Swapping residues in a nanobody against an anti-sigma factor antagonist

The target was a Streptosporangiaceae anti-sigma factor antagonist, or possibly one domain of it: MDPLHLTTSHRDGTVTVAVSGELDIATTELLRSHLLTLLREACGAPQASMIIEVSRLSFIDAAGLGILISVYNHAQRQHTPLRIAGVPPAMRRLLRITGLDGRLA

The starting nanobody was: QVQLVESGGGLVQPGGSLRLSCAASGFTISSSVMTWVRQAPGKGPEWIAVIIGDFSVNRTDSTKGRFTISRDNAKNTLYLQMTSLKPEDTALYYCAKIEGVRGDGIKDYRGPGTQVTVSS

Predicted complex (target, then binder):
């Protein structure tokens, strides 16, 4: 088991959350709550943006994908730009299978 | 262990309808990623539809509006309602449980499938 680990950094109004380890139903709430807190802090700031960097994820399932979609949609509603960066090839294949590849790339 | 058994296939005329079923055991479908996949002779697998919790999506434009994925949680059974069937829908249809991505591969479990043949 590779524990979920989050690293958060801020630069010039952009917050980057690097995600490593396993993102599954047992760990998704940790990520969700952290990202939503950061989005609340960014709300109303015209230069704020967020990057979720996932190149070091070792496992992701449907619950993990659902959380990423939910956070992305939340960011769009509050007009905070958000992108998912570093998507590994296998994760990109899962996104294609689930029909989510156009939303998170 | 994880077991998936499809049923409901058969021979049908163009324009007809079928409802495919996938009985699942060894896990709870309501908390899983469930998919319908079809394999036509000489072609690669085509993911048709996905259901994840309350989220569902028809994966391909060619079946958009004609096929609907659903489930019955009490029966632990996945369904594919197929309408306006065309000869190009002829394929082996199977359901699959997607476990997720580990390393460089997608891990899944699949059933043996049920044949759908659309012919005049």
């Amino acid at each position: 088991m590779d524990p979920l680990h989050l690293t958060t950094s801020h630069r010039d109004g952009t917050v980057t959350v690097a995600v490593s380890g396993e993102l599954d139903i047992a760990t998704t709430e940790l990520l969700r709550s952290h990202l939503l807190t950061l989005l609340r802090e960014a709300c109303g700031a015209p230069q704020a943006s967020m990057i979720i960097e996932v190149s070091r994820l070792s496992f992701i399932d449907a619950a993990g994908l659902g959380i990423l979609i939910s956070v992305y949609n939340h960011a769009q509603r509050q007009h905070t730009p958000l992108r998912i960066a570093g998507v590994p090839p296998a994760m990109r294949r899962l996104l294609r299978i689930t029909g989510l590849d156009g939303r998170l790339a | 262990q994880v077991q998936l058994v499809e049923s409901g296939g058969g021979l049908v005329q163009p324009g007809g309808s079928l409802r495919l079923s996938c009985a699942a055991s060894g896990f709870t479908i309501s908390s899983s990623v469930m998919t319908w996949v079809r394999q036509a002779p000489g072609k690669g697998p085509e993911w048709i539809a996905v259901i994840i919790g309350d989220f569902s999506v028809n994966r391909t434009d060619s079946t958009k509006g004609r096929f609907t994925i659903s489930r019955d949680n009490a029966k632990n059974t996945l369904y594919l309602q197929m309408t306006s069937l065309k000869p190009e829908d002829t394929a082996l249809y199977y359901c699959a449980k997607i476990e997720g991505v580990r390393g460089d591969g997608i891990k899944d479990y699949r059933g043996p499938g049920t044949q759908v043949t659309v012919s005049s």

The site combined helical residues, including target Ala62, Leu94 and Ile97, with loops around target Ile60 and Glu22. Binder CDR3 lay across target Phe59, Ile60 and the Ala90 to Leu94 stretch, while CDR2 and framework Trp47 met target Arg96 to Gly99. All structures and binding effects here were predicted by computation, and none was measured.

Numbering is sequential along each chain, and residues are the binder's unless marked as the target's. Each mutant was made from, and compared with, the incumbent, meaning the best design so far.

Swapping Ile52 to Val and Val101 to Phe had a negative predicted effect. Ile52 had only grazed the site, but Val101 had made a backbone hydrogen bond with target Ile60 and nestled against target Ala90, Met91 and Leu94. A phenyl ring may have been too bulky there, although the mutant could not be placed reliably enough to tell.

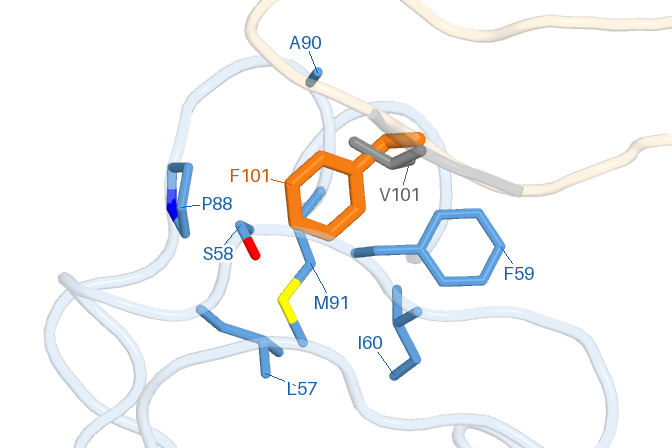
Val101 to Phe, with the old side chain gray, the new one orange and target residues, including Ile60, Ala90 and Met91, blue. Throughout, dashed lines are the polar contacts of just the one model drawn; the text follows the consensus of the predictions, so the two can differ.

For Asp54 to Ser, Val57 to Glu and Glu99 to Gly, the predicted effect was neutral. Glu57 formed a salt bridge with target Arg103, and Phe55 leaned on the same arginine, while positions 54 and 99 contributed little before or after. The contacts did not explain the lack of gain, and the incumbent stayed.

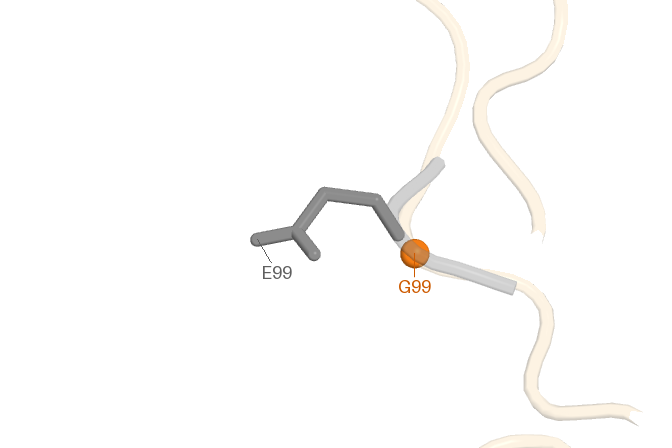
Glu99 to Gly, with no target residue close enough to draw.

Val50 to Phe, Arg59 to His, Gly100 to Met and Gly105 to Lys together came out negative in the prediction. No dependable binding geometry emerged. Val50 had rested on target Thr98, and Arg59 had hydrogen bonded to the backbone of target Arg96. The shorter histidine might not reach that far, and the other three swaps added bulk near the target.

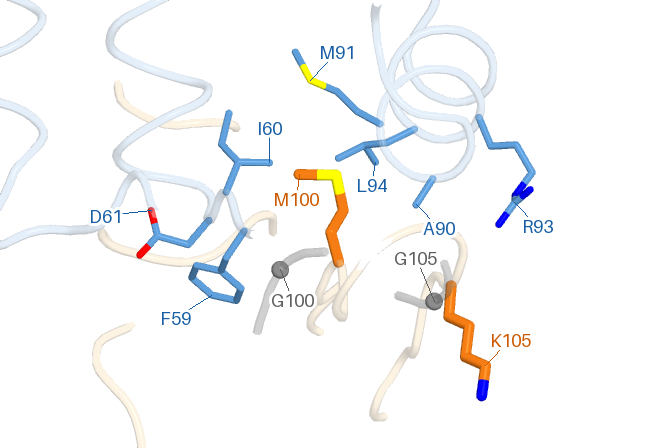
Gly100 to Met and Gly105 to Lys, with target Phe59, Asp61, Arg93 and Leu94.

The mutant with Phe55 to Tyr, Ile98 to Tyr and Gly100 to Pro had a positive predicted effect and became the incumbent. Tyr55 reached target Ile69, where Phe55 had lacked a steady partner. Tyr98 kept the contact with target Leu94 and added target Ile97, and Pro100 settled against target Asp61, possibly also stiffening CDR3. The broader packing apparently outweighed a lost hydrogen bond between Asp104 and target Arg93, though no single swap could be credited.

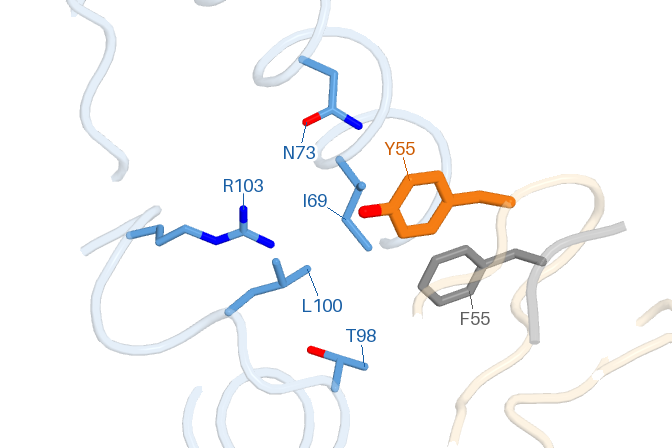
Phe55 to Tyr, with target Ile69, Thr98 and Leu100.

Arg59 to Asn, Tyr98 to Pro and Asp108 to Gly had a strongly negative predicted effect. Arg59 had bonded to the backbone of target Arg96 and Ile97, Tyr98 had covered target Leu94 and Ile97, and Asp108 had paired with target Arg93. The replacements seemed poorly equipped for those jobs, and proline may have distorted the loop, but the modelled complex was too uncertain to inspect.

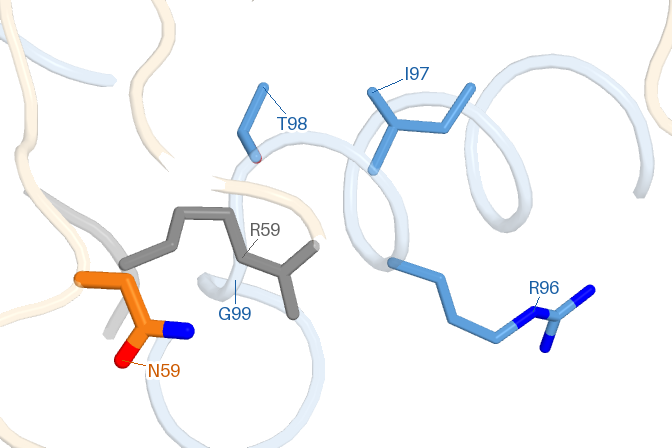
Arg59 to Asn, laid onto the earlier design's pose, with target Arg96, Ile97, Thr98 and Gly99.

With Ser32 to Glu, Asp104 to Asn and Asp108 to Asn, the prediction hardly moved, so the incumbent remained. Position 32 still only brushed target Ala62. Asn108 gave up the salt bridge to target Arg93, while Asn104 gained a backbone hydrogen bond to that residue. Either the changes offset each other or the bridge was worth little.

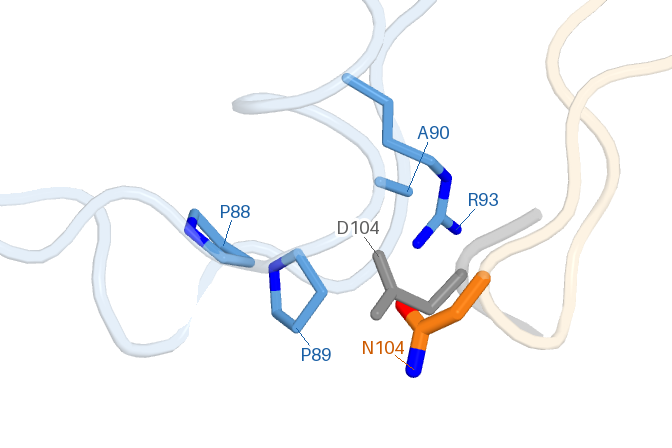
Asp104 to Asn, with target Pro89, Ala90 and Arg93.

Val33 to Ile, made alone, had a positive predicted effect and was carried forward. Valine had contacted target Ala62, and isoleucine, one carbon larger, reached target Leu94 as well, probably filling a small hydrophobic gap. Elsewhere, Pro100 also met target Leu94 and Arg102 gained a salt bridge with target Asp24, while Ile106 left target Ala90.

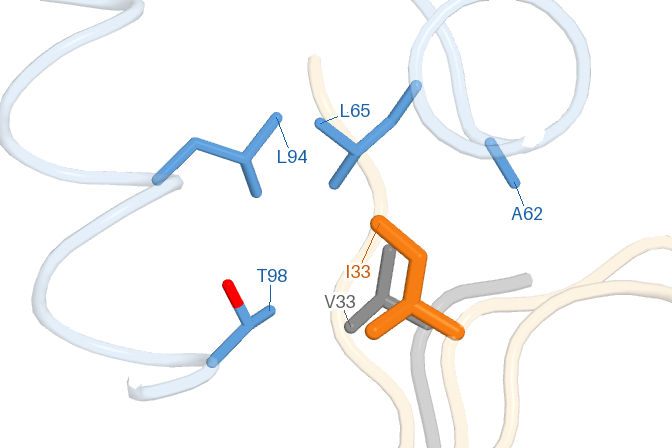
Val33 to Ile, with target Ala62, Leu65, Leu94 and Thr98.

Combining Ile33 to Tyr, Tyr98 to Ile and Val101 to Asp gave a large negative predicted effect. The mutant had no trustworthy placement on the target. Tyrosine may have overfilled the space between target Ala62 and Leu94, Ile98 may have fallen short of target Ile97, and aspartate brought a charge near a largely nonpolar surface.

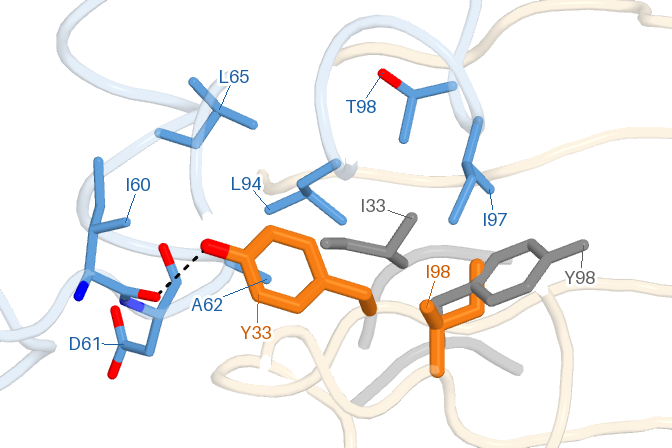
Ile33 to Tyr and Tyr98 to Ile, with target Ala62, Leu94 and Ile97.

For Ser31 to Thr, Ile52 to Leu, Gly105 to Asp and Ile106 to Leu, the predicted effect was positive, and all four were kept. The leucines retained the old partners, target Leu65 and Ile69 for position 52 and target Arg93 and Leu94 for position 106. Thr31 and Asp105 were peripheral. Trp47 and Arg59 gained packing against target Ile97, and Tyr98 against target Leu94, while other contacts, including the bridge to target Asp24, disappeared. A subtly better fit was plausible, but its source was unclear.

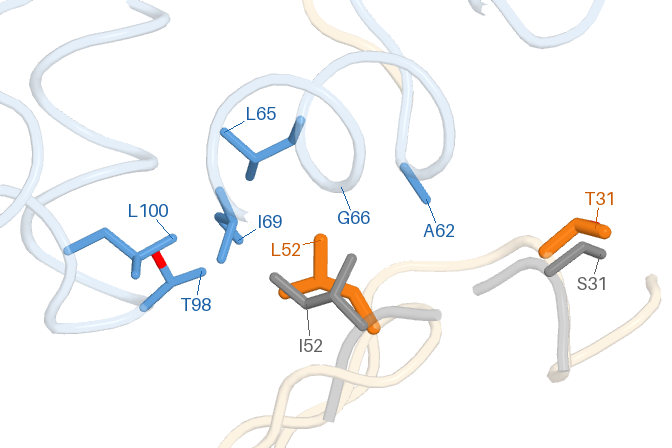
Ile52 to Leu and Ser31 to Thr, with target Ala62, Leu65 and Ile69.

Val57 to Glu with Glu99 to Gly had a strongly positive predicted effect, making a new incumbent. Valine had merely skimmed target Thr98, whereas glutamate paired with the positive charge of target Arg103. Tyr55 also gained a hydrogen bond to the backbone of target Thr98, and position 99 had no stable contact either way. Both swaps had been neutral earlier alongside Asp54 to Ser, so their value probably depended on their surroundings, perhaps including the hydroxyl now present at position 55.

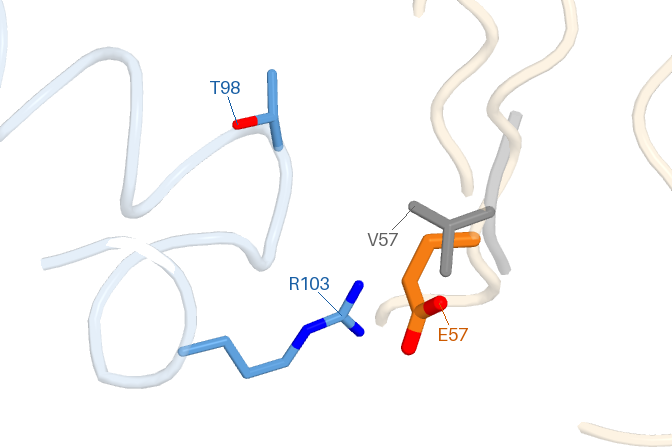
Val57 to Glu, with target Thr98 and Arg103.

Ile29 to Val, Thr31 to Ser and Asp54 to Ser made no appreciable predicted difference and were not retained. Positions 29 and 54 stayed clear of the interface, and either residue at 31 only grazed target Ala62, leaving little to gain or lose.

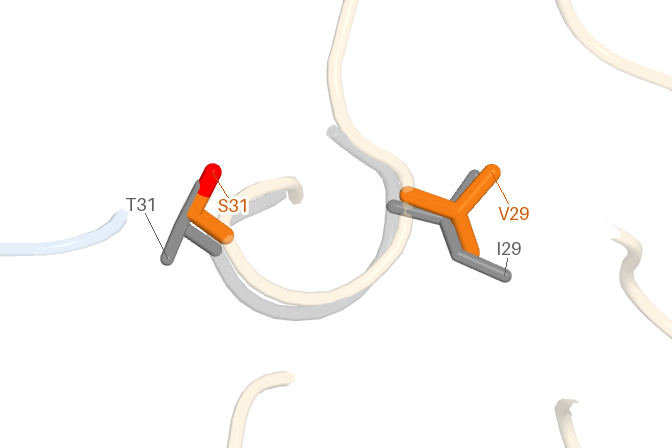
Thr31 to Ser and Ile29 to Val, with no target residue near enough to draw.

The predicted effect of Ser32 to Tyr, Val101 to Met, Arg102 to Trp and Gly103 to Phe was strongly negative. Met101 held on to target Ile60 but lost target Ala90, Met91 and Leu94. Trp102 still lay against target Phe59 but could not replace the salt bridge with target Glu22, and Phe103 lost glycine's backbone hydrogen bond with target Ser58. The binder shifted, breaking CDR2 hydrogen bonds and bringing Arg59 near the like charge of target Arg103.

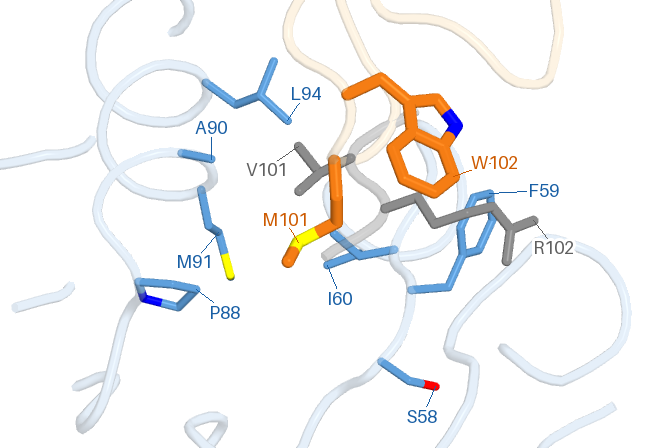
Val101 to Met and Arg102 to Trp, with target Phe59, Ile60, Met91 and Leu94.

A mutant carrying Ile29 to Val, Ser56 to Ala, Tyr98 to Leu and Lys107 to Arg was predicted to be neutral, and the incumbent stood. Of these positions, only 98 touched the target steadily. Leucine there kept target Ile97 and added target Leu94, suggesting that this nonpolar patch did not require an aromatic ring.

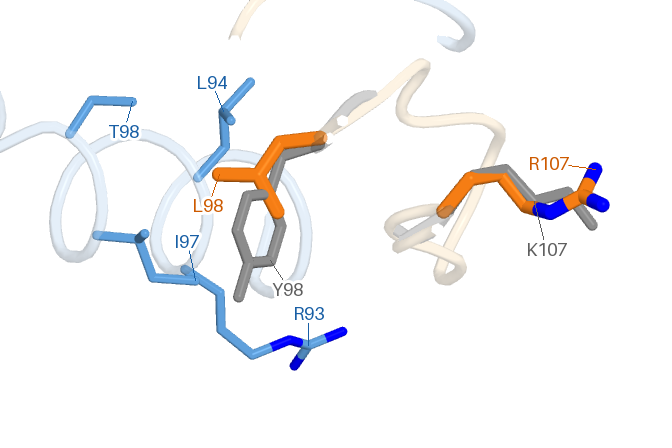
Tyr98 to Leu and Lys107 to Arg, with target Arg93, Leu94 and Ile97.

Asp108 to Glu alone had a neutral predicted effect and was not adopted. The longer acid lost the salt bridge with target Arg93 at no evident cost. Together with the earlier asparagine result, this suggested that the bridge was dispensable.

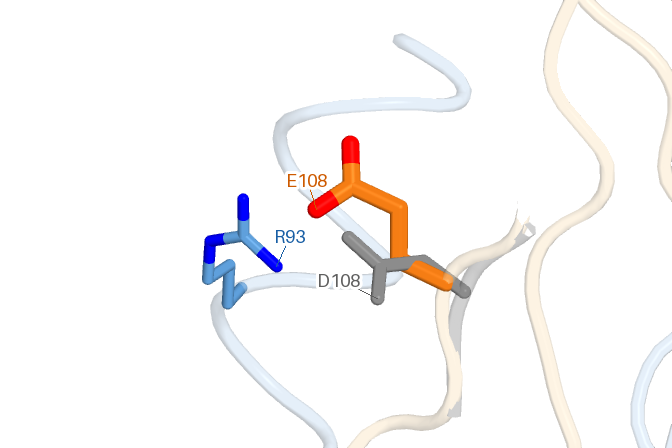
Asp108 to Glu, with target Arg93.

Leu52 to Asn, Pro100 to Leu, Val101 to Tyr and Leu106 to Trp produced a sharply negative predicted effect. All four original residues had supplied packing, with Leu52 against target Ala62 and Leu65. A polar amide on that patch and three larger side chains in CDR3 could each have hurt, but there was no reliable complex to distinguish them.

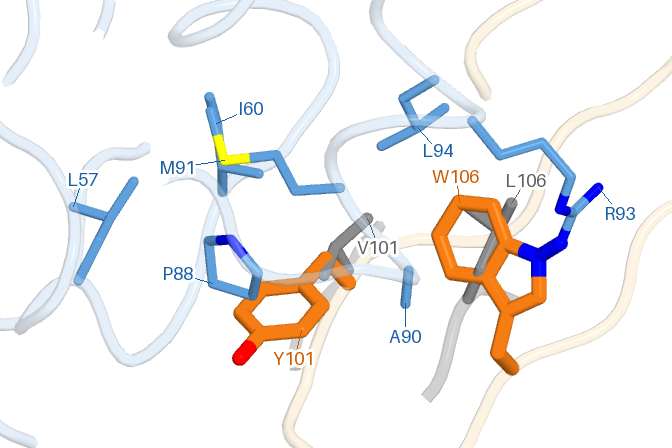
Val101 to Tyr and Leu106 to Trp, with target Ile60, Met91, Arg93 and Leu94.

For Ile33 to Thr with Val101 to Tyr, the predicted effect was strongly negative. The smaller, more polar Thr33 lost target Ala62. Tyr101 kept the backbone bond to target Ile60 and spread onto target Phe59 and Pro88, but left target Leu94. Across the interface, Tyr55 and Arg59 lost hydrogen bonds to target Thr98 and Arg96, so the ring's extra contacts may have come at the expense of overall fit.

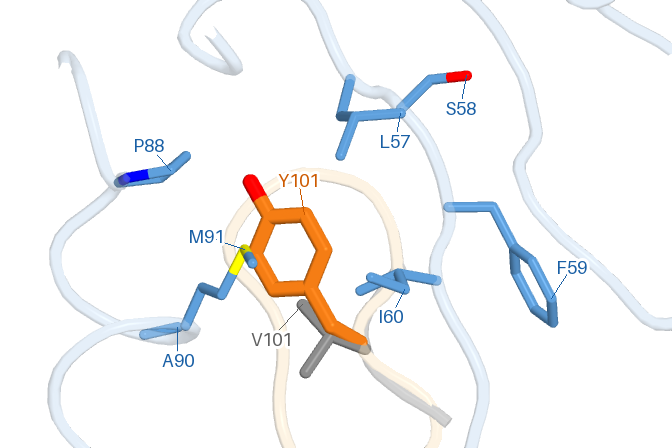
Val101 to Tyr, with target Phe59, Ile60, Pro88 and Met91.

Thr31 to Phe plus Asp104 to Trp had a large negative predicted effect. Position 31 remained at the fringe of target Ala62, and Trp104 lay against target Pro89 where aspartate had just brushed target Ala90. These contacts did not account for the loss.

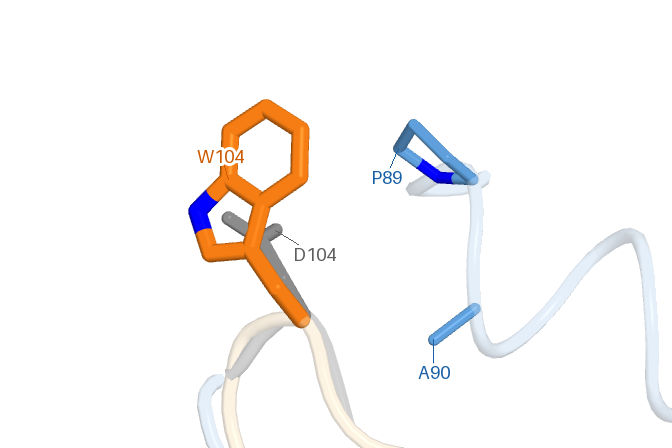
Asp104 to Trp, with target Pro89 and Ala90.

The best design overall carried Ser31 to Thr, Val33 to Ile, Ile52 to Leu, Phe55 to Tyr, Val57 to Glu, Ile98 to Tyr, Glu99 to Gly, Gly100 to Pro, Gly105 to Asp and Ile106 to Leu. Its interface was modelled with confidence, and the predicted effect relative to the start was strongly positive.

Its sequence was: QVQLVESGGGLVQPGGSLRLSCAASGFTISTSIMTWVRQAPGKGPEWIAVILGDYSENRTDSTKGRFTISRDNAKNTLYLQMTSLKPEDTALYYCAKYGPVRGDDLKDYRGPGTQVTVSS

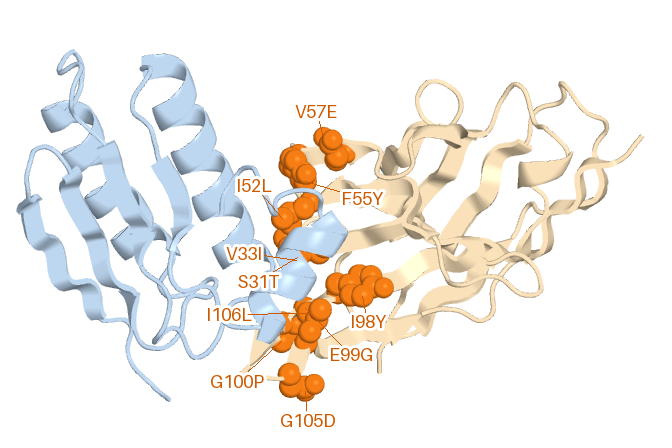
The whole final complex, with the target pale blue, the binder pale orange and side chains that differ from the start as orange spheres.

Against this target, the predictions favored medium-sized hydrophobic side chains at the center: Ile33 between target Ala62 and Leu94, Leu52 on target Leu65, Val101 among target Ile60, Ala90, Met91 and Leu94, and Leu106 on target Arg93 and Leu94. Trp47 and either Tyr or Leu at 98 covered target Ile97, Val50 met target Thr98, and Pro100 lay on target Phe59 and Asp61. Only the gain from Ile33 was isolated by a single swap.

Around that center, the favored design paired Glu57 with target Arg103 and Arg102 with target Glu22. Its Tyr55 and Arg59 side chains bonded to the target's backbone, as did the backbones of Val101 and Gly103. The Asp108 salt bridge appeared optional. The predictions disfavored combinations that put bulky residues at positions 100 to 104, replaced Arg59, or introduced polar groups at 33 or 52. Every mutant that replaced Val101 fared worse, always alongside other swaps, so a compact nonpolar side chain remained the best-supported choice there.